# Design review: an antibody Fv against a mycobacterial carrier domain

Target, a carrier domain-containing protein from Mycobacteriales: MTADAAVAERVRKLVYAMAPDPQGPAEDSQRLIEDLGFDSLRLMELTVVLERSFGLPRYKPEQLVGVRRVGEVIALVATALAAGEQS

Starting Fv: VH: EVQLVQSGAEVKKPGASVKVSCKASGYNFIISETHWVRQAPGQGLEWIGGIILLLDEKKYRQKFQGRVTMTADTSTSTVYMELSSLRSEDTAVYYCAREAIYYTSGGYALVVDVWGQGTLVTVSS VL: DVQVTQSPSSLSASVGDRVTITCRSSQSTEDPNVHTYLSWYLHKPGKAPQLLIYEISNRFSGVPDRFSGSGSGTDFTLTISSLQPEDFATYYCMQIVDSTLTFGQGTKVEIK

Computed backbone of the complex, before any changes:
Amino acid sequence: MTADAAVAERVRKLVYAMAPDPQGPAEDSQRLIEDLGFDSLRLMELTVVLERSFGLPRYKPEQLVGVRRVGEVIALVATALAAGEQS
Amino acid sequence: EVQLVQSGAEVKKPGASVKVSCKASGYNFIISETHWVRQAPGQGLEWIGGIILLLDEKKYRQKFQGRVTMTADTSTSTVYMELSSLRSEDTAVYYCAREAIYYTSGGYALVVDVWGQGTLVTVSS
Amino acid sequence: DVQVTQSPSSLSASVGDRVTITCRSSQSTEDPNVHTYLSWYLHKPGKAPQLLIYEISNRFSGVPDRFSGSGSGTDFTLTISSLQPEDFATYYCMQIVDSTLTFGQGTKVEIK
């Protein structure tokens, strides 16, 4: 398993564990709000959980623009890890 | 209503163990961290450790590492703190407290906002 | 280990006095690589600690406006603009640093 695949699987697991309405097959195209039932508070809770789980610095609001789907959360985390942890 | 309700006072002899319970209601305790804090007579507040179930994570203050264990029962929404090899200086009121997210003008903050009523543990010969 | 130091350890004051308590931390709240937050608590014997101020300057719900918090970096202040009879208590600053909690030693505010 590649490091990117392990990150993606971990992100999916956390997103679905926190989703108010986890439904259907897990797909990276699912929308956090419309498909999985996240509200603004649960999205902020997810952000904090991701920061802790991956050892990431606090996200700034502009970094979260356009993050609506599971796949985009994966990309956000993967990008942050590459920026901070690459040797 | 967010509420933390703790088990009753305990009297123990040196060398024994104590297990204090903290029952959560009114919020999702699986995704929220629960902390344990104590106050010995005449002393300040002292953090013991914390547990967050979603991440399967526990952190203990180094002073207590090896003597403290935190566990949870999801079916009863209850967190436990067990302290072993008790000494007289472990006499204290033990509190559980939850951590929650609050919005700020610059984003968010983590805040320890709701506390249990406290559990007096007395360790005496 | 994070060190959080309050000053003074105790003080005597009269109703109506302005009270200032300071808190200094070895860990800056402005480090972008650390998840850290600074709060103030009031604690009376026989009661659970009560949150007054979260994230430096935000009053918690129901806290009177005579309480204010300020500061940045490593230095923080709790101010009580006009002390009331119910404000005689011990006050703690507390810093969360990456899911650990560190309390200051406390400041006991006593009636003069």

The site covered a largely helical face of the target. Hydrophobic L14, M18, M44, V48 and V49 lay among charged R42, E45, E51 and R52, beside a loop running from L56 to Y59.

All structures and binding outcomes here were computed, with no measurements behind them. Numbering is sequential along each chain and follows no antibody scheme. Each variant was built on and compared with the template, the best design up to that point.

## 1. Light-chain P32W and H35I

In CDR-L1, P32 grazed target P57 and R58, while H35 packed against both and hydrogen-bonded to E51 and the L56 backbone. The binder bearing P32W and H35I underperformed the template in predicted binding. W32 engaged target R58 and K60, but I35 kept only packing against E51. Losing histidine's hold on the loop may have outweighed tryptophan's gains.

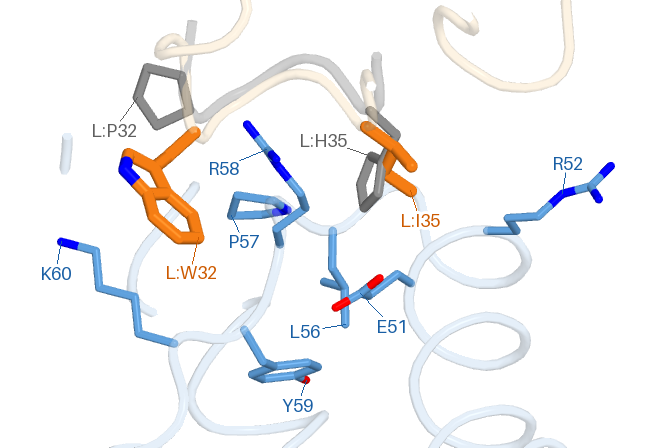
Light-chain P32W and H35I near target E51, P57, R58 and K60, with old side chains gray, new ones orange and target residues blue. The close-ups each come from a single predicted structure, whose polar contacts are dashed; the text counts only contacts that most of the models share.

## 2. Heavy-chain I31L and light-chain T36R

Heavy-chain I31 rested on target M18 and R42, and light-chain T36 brushed R58. With I31L and T36R, the binder was predicted to bind less tightly. Both positions kept their contacts, though light-chain H35 lost its E51 hydrogen bond. Leucine's shape or repulsion between the arginines could have been responsible.

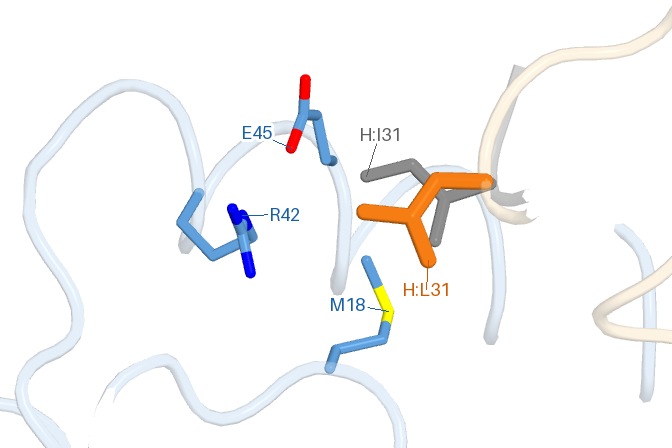
Heavy-chain I31L beside target M18, R42 and E45.

## 3. Light-chain D31S

D31 in CDR-L1 had no lasting target contact. With D31S, predicted binding stayed put, and the template was kept. Serine also lay clear of the target, and new hydrogen bonds from light-chain T36 and Y37 to target R58 brought no evident benefit.

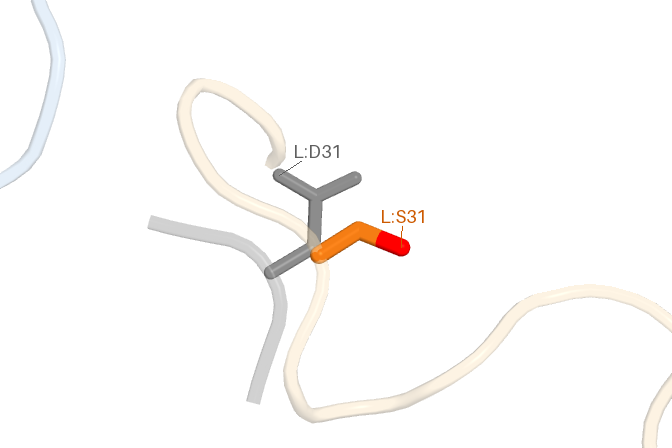
Light-chain D31S, with no target residue nearby.

## 4. Heavy-chain I31K and light-chain T36W

I31K and T36W replaced the isoleucine on target M18 and R42 and the threonine near R58. The prediction: a worse binder. The W36 backbone hydrogen-bonded to R58, but K31 lost contact with R42, possibly through repulsion between like charges.

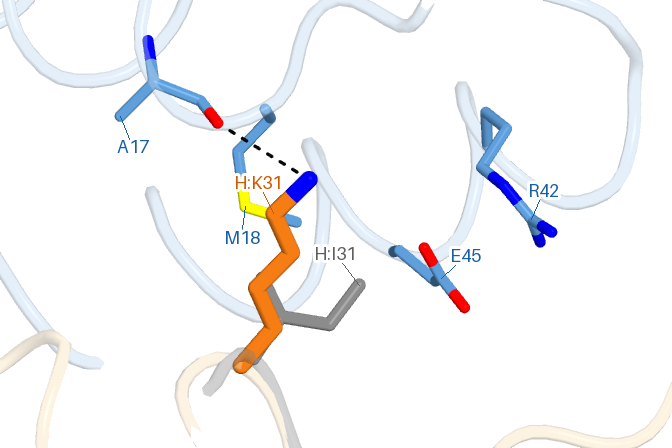
Heavy-chain I31K beside target A17, M18, R42 and E45.

## 5. Light-chain Y37I

Y37 in CDR-L1 lay against target R58. In the Y37I variant, the modelled interaction was weakened. Isoleucine made no stable contact, suggesting that tyrosine's reach and flat ring suited the arginine better.

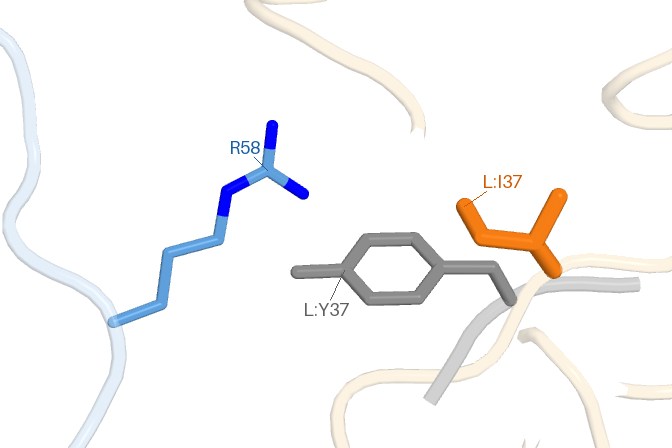
Light-chain Y37I near target R58.

## 6. Heavy-chain Y108D and light-chain H35Y

Heavy-chain Y108 touched target M44, V48 and R58, light-chain H35 held the target loop, and both hydrogen-bonded to E51. Together, Y108D and H35Y appeared to impair predicted binding severely. No reliable binding pose emerged, so contacts could not explain the drop. Aspartate near E51 or crowding by the new tyrosine was a possible cause.

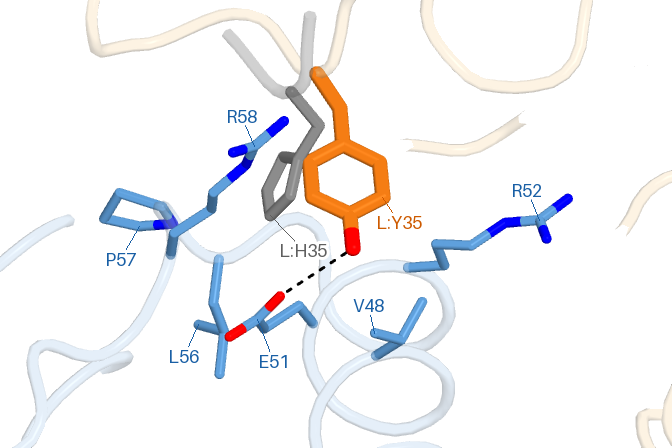
Light-chain H35Y near target E51, L56, P57 and R58.

## 7. Heavy-chain Y103E and Y108K

In CDR-H3, Y103 touched target M44 and hydrogen-bonded to the S40 and L41 backbone, while Y108 bonded to E51 and touched M44, V48 and R58. The binder bearing Y103E and Y108K outperformed the template in the predictions and replaced it. E103 kept only the M44 contact. K108 formed a salt bridge with E51, hydrogen-bonded to T47 and lay against V48. That charge pairing plausibly helped, although neither mutation was tested alone.

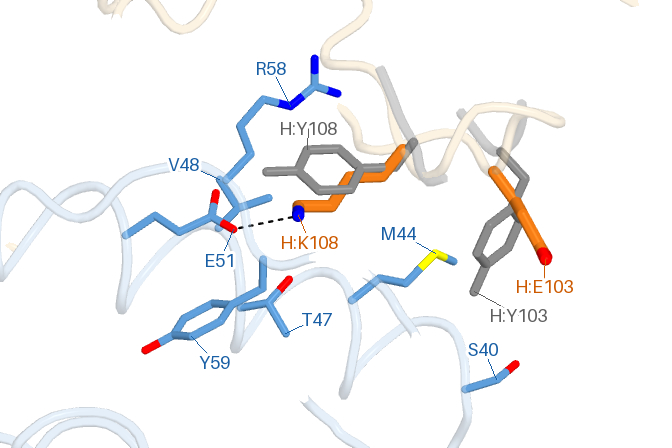
Heavy-chain Y103E and Y108K near target M44, T47, V48 and E51.

## 8. Heavy-chain I101N

I101 in CDR-H3 sat against target E45 and V48. With I101N, the binder was expected to bind less tightly. Asparagine retained only E45, and its polar amide probably suited the hydrophobic surroundings poorly.

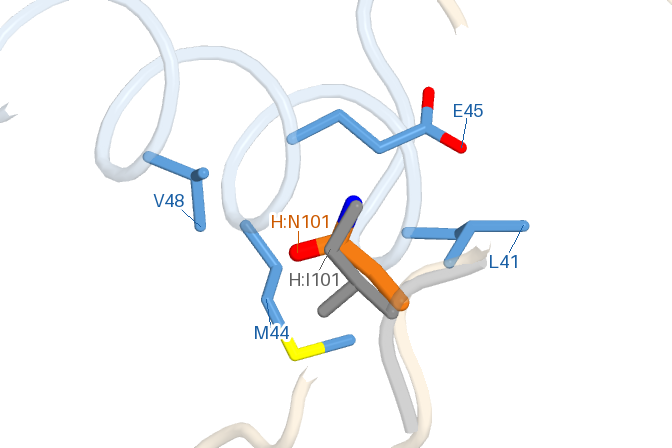
Heavy-chain I101N among target L41, M44, E45 and V48.

## 9. Light-chain Y37W

In this template, Y37 only skimmed target R58. With Y37W, computed binding went down. Tryptophan held no steady contact, perhaps because its larger ring could not sit where tyrosine had.

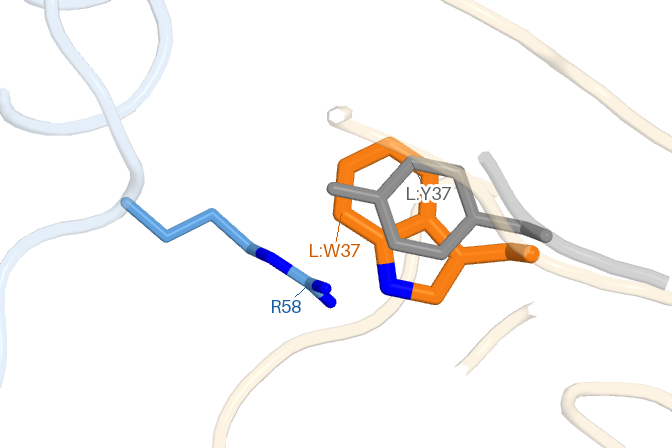
Light-chain Y37W near target R58.

## 10. Light-chain D98G

D98 in CDR-L3 made no persistent target contact. D98G gave a worse predicted binder. Glycine grazed target R52, but neighbouring light-chain S99 lost its hydrogen bond to that arginine. Added flexibility may have unsettled the loop.

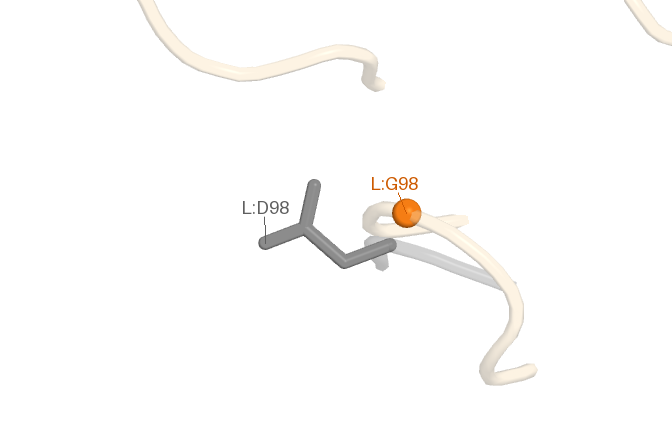
Light-chain D98G, with no target residue close enough to draw.

## 11. Heavy-chain A109W

A109 in CDR-H3 had no stable target partner. In the A109W variant, the predicted interaction was weakened. Tryptophan found no partner either, leaving the loss unexplained by contacts.

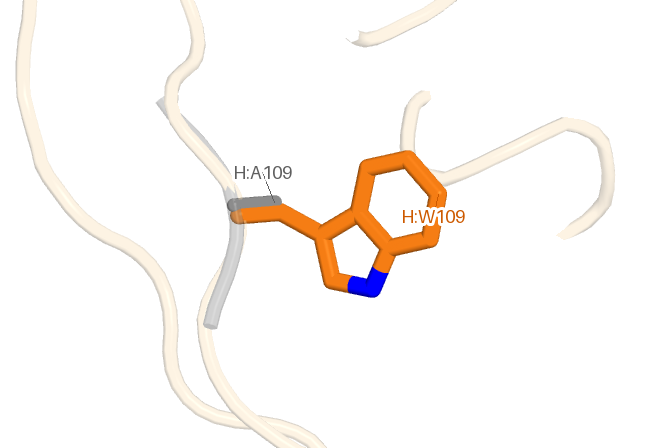
Heavy-chain A109W, with no target residue nearby.

## 12. Heavy-chain I31D and L55Y

I31 in CDR-H1 covered target M18 and R42, and L55 in CDR-H2 leaned on R52. I31D with L55Y was predicted to impair binding greatly. D31 gained a salt bridge to R42 but left M18, and Y55 shifted to V49. The new charge pair apparently could not make up for the disturbed packing.

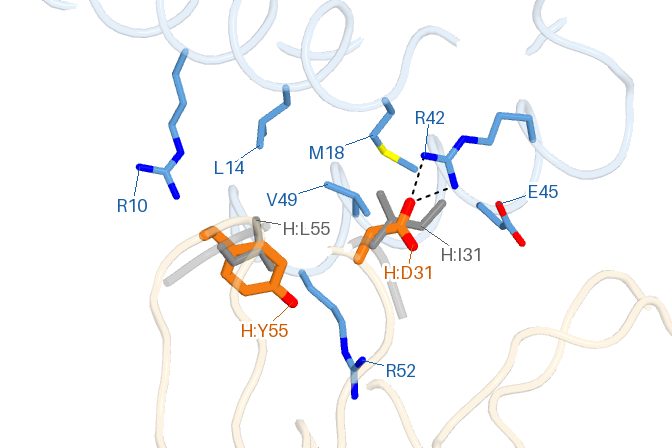
Heavy-chain I31D and L55Y near target M18, R42, V49 and R52.

## 13. Heavy-chain I101V

I101V shortened the side chain resting on target E45 and V48. This binder outperformed the template in predicted binding and became the new template. Valine kept both contacts and added M44, suggesting that a smaller, still hydrophobic residue fitted the helix more snugly.

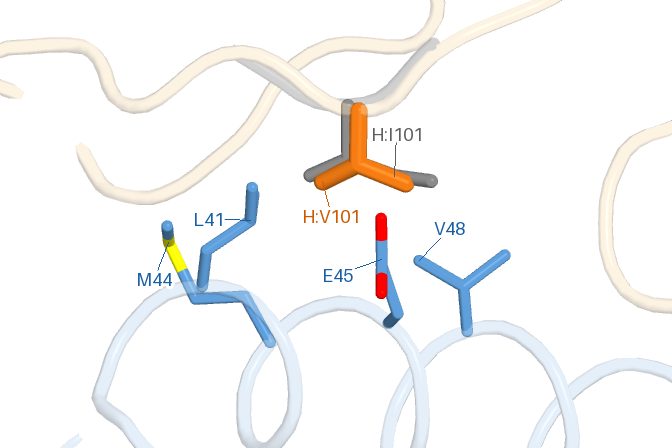
Heavy-chain I101V among target L41, M44, E45 and V48.

## 14. Heavy-chain I31S and light-chain H35G

Heavy-chain I31 touched target M18 and R42, while light-chain H35 engaged E51 and L56 through R58. With I31S and H35G, the modelled binder held the target less tightly. Serine hydrogen-bonded to R42 but lost M18, and glycine made no lasting contact. Reduced packing at either position could have explained the decline.

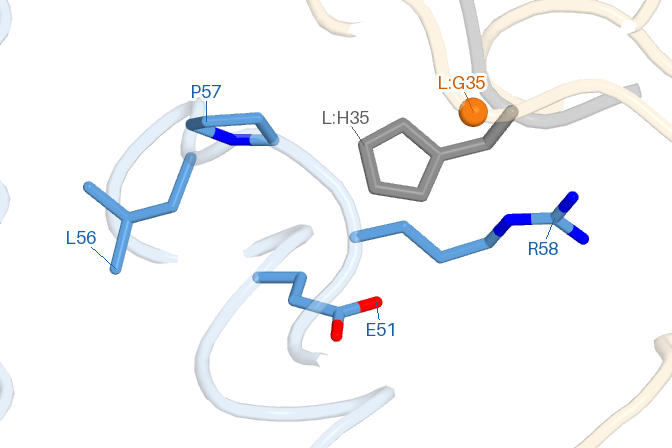
Light-chain H35G near target E51, L56, P57 and R58.

## 15. Heavy-chain E57Q and light-chain T29Q

Heavy-chain E57 in CDR-H2 formed a salt bridge with target R52, and light-chain T29 brushed R58. After E57Q and T29Q, predicted binding stayed about level, and the template stood. Q57 merely grazed R52, and Q29 had no steady contact. Either the bridge was dispensable or new CDR-L1 contacts with R58 compensated.

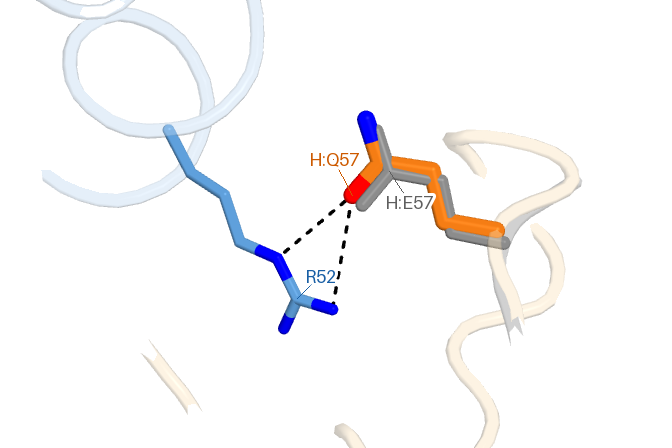
Heavy-chain E57Q beside target R52.

## 16. Heavy-chain S32L and E33M

In CDR-H1, S32 had no stable target contact, and E33 formed a salt bridge with R52. S32L with E33M gave a better predicted binder, which became the template. L32 packed against target V48, while M33 only brushed R52. Heavy-chain E99 took over the R52 salt bridge as E57 let go, and heavy-chain I52 settled against the same arginine. Added packing with a preserved charge pair probably helped, though the mutations were not separated.

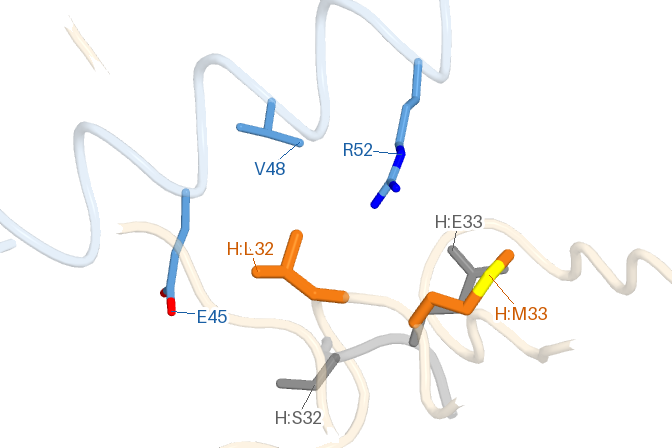
Heavy-chain S32L and E33M near target E45, V48 and R52.

## 17. Heavy-chain I30T and E99R

I30 in CDR-H1 lightly touched target A17, and E99 in CDR-H3 paired with R52. In the I30T and E99R variant, the computed interaction was greatly weakened. No dependable pose remained to inspect. Placing arginine opposite R52 seemed the likelier cause, but I30T could have contributed.

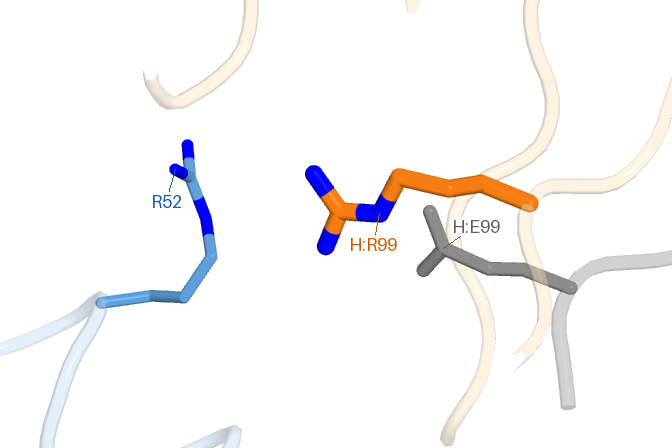
Heavy-chain E99R beside target R52.

## 18. Heavy-chain N28T and light-chain H35N

Heavy-chain N28 grazed target R42, while light-chain H35 touched E51, P57 and R58 and bonded to the L56 backbone. N28T with H35N had no clear effect on predicted binding and was not carried forward. T28 hydrogen-bonded to R42, and N35 to the L56 and R58 backbone while still packing against the loop. Asparagine thus seemed able to stand in for histidine.

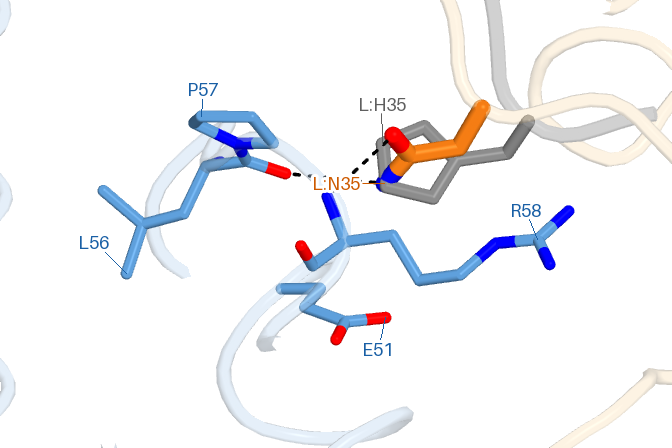
Light-chain H35N near target E51, L56, P57 and R58.

## The best design and what the target favors

Variant 16 was the best design: VH: EVQLVQSGAEVKKPGASVKVSCKASGYNFIILMTHWVRQAPGQGLEWIGGIILLLDEKKYRQKFQGRVTMTADTSTSTVYMELSSLRSEDTAVYYCAREAVYETSGGKALVVDVWGQGTLVTVSS VL: DVQVTQSPSSLSASVGDRVTITCRSSQSTEDPNVHTYLSWYLHKPGKAPQLLIYEISNRFSGVPDRFSGSGSGTDFTLTISSLQPEDFATYYCMQIVDSTLTFGQGTKVEIK

It carried heavy-chain S32L, E33M, I101V, Y103E and Y108K with an unchanged light chain. Its interface was confidently modelled, and its predicted binding far exceeded that of the start.

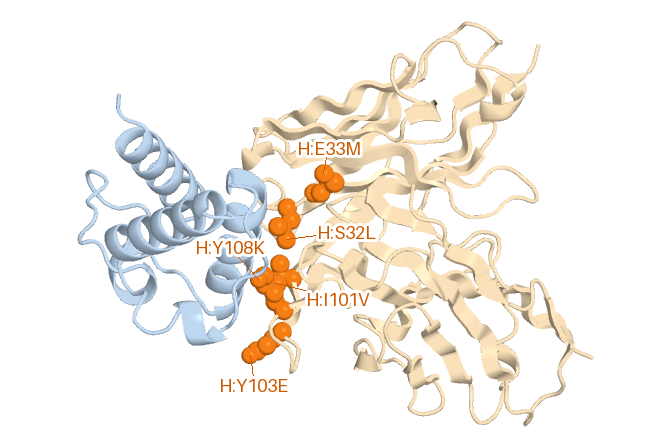
The final complex, with the target pale blue, the binder pale orange and side chains differing from the start as orange spheres.

The predictions favored aliphatic side chains over the target's hydrophobic patch: heavy-chain I31 on M18, L54 on L14, M18 and V49, L32 and L110 on V48, and a compact V101 on M44. They also favored complementary charges, with heavy-chain K108 facing target E51 and heavy-chain E99 facing R52. The target loop suited a hydrogen-bonding histidine or asparagine at light-chain 35 and tyrosine at light-chain 37.

Single mutations argued against asparagine at heavy-chain 101, tryptophan at heavy-chain 109, glycine at light-chain 98, and isoleucine or tryptophan at light-chain 37. Paired mutations warned, with less certain attribution, against replacing heavy-chain I31 or setting like charges opposite target E51 and R52.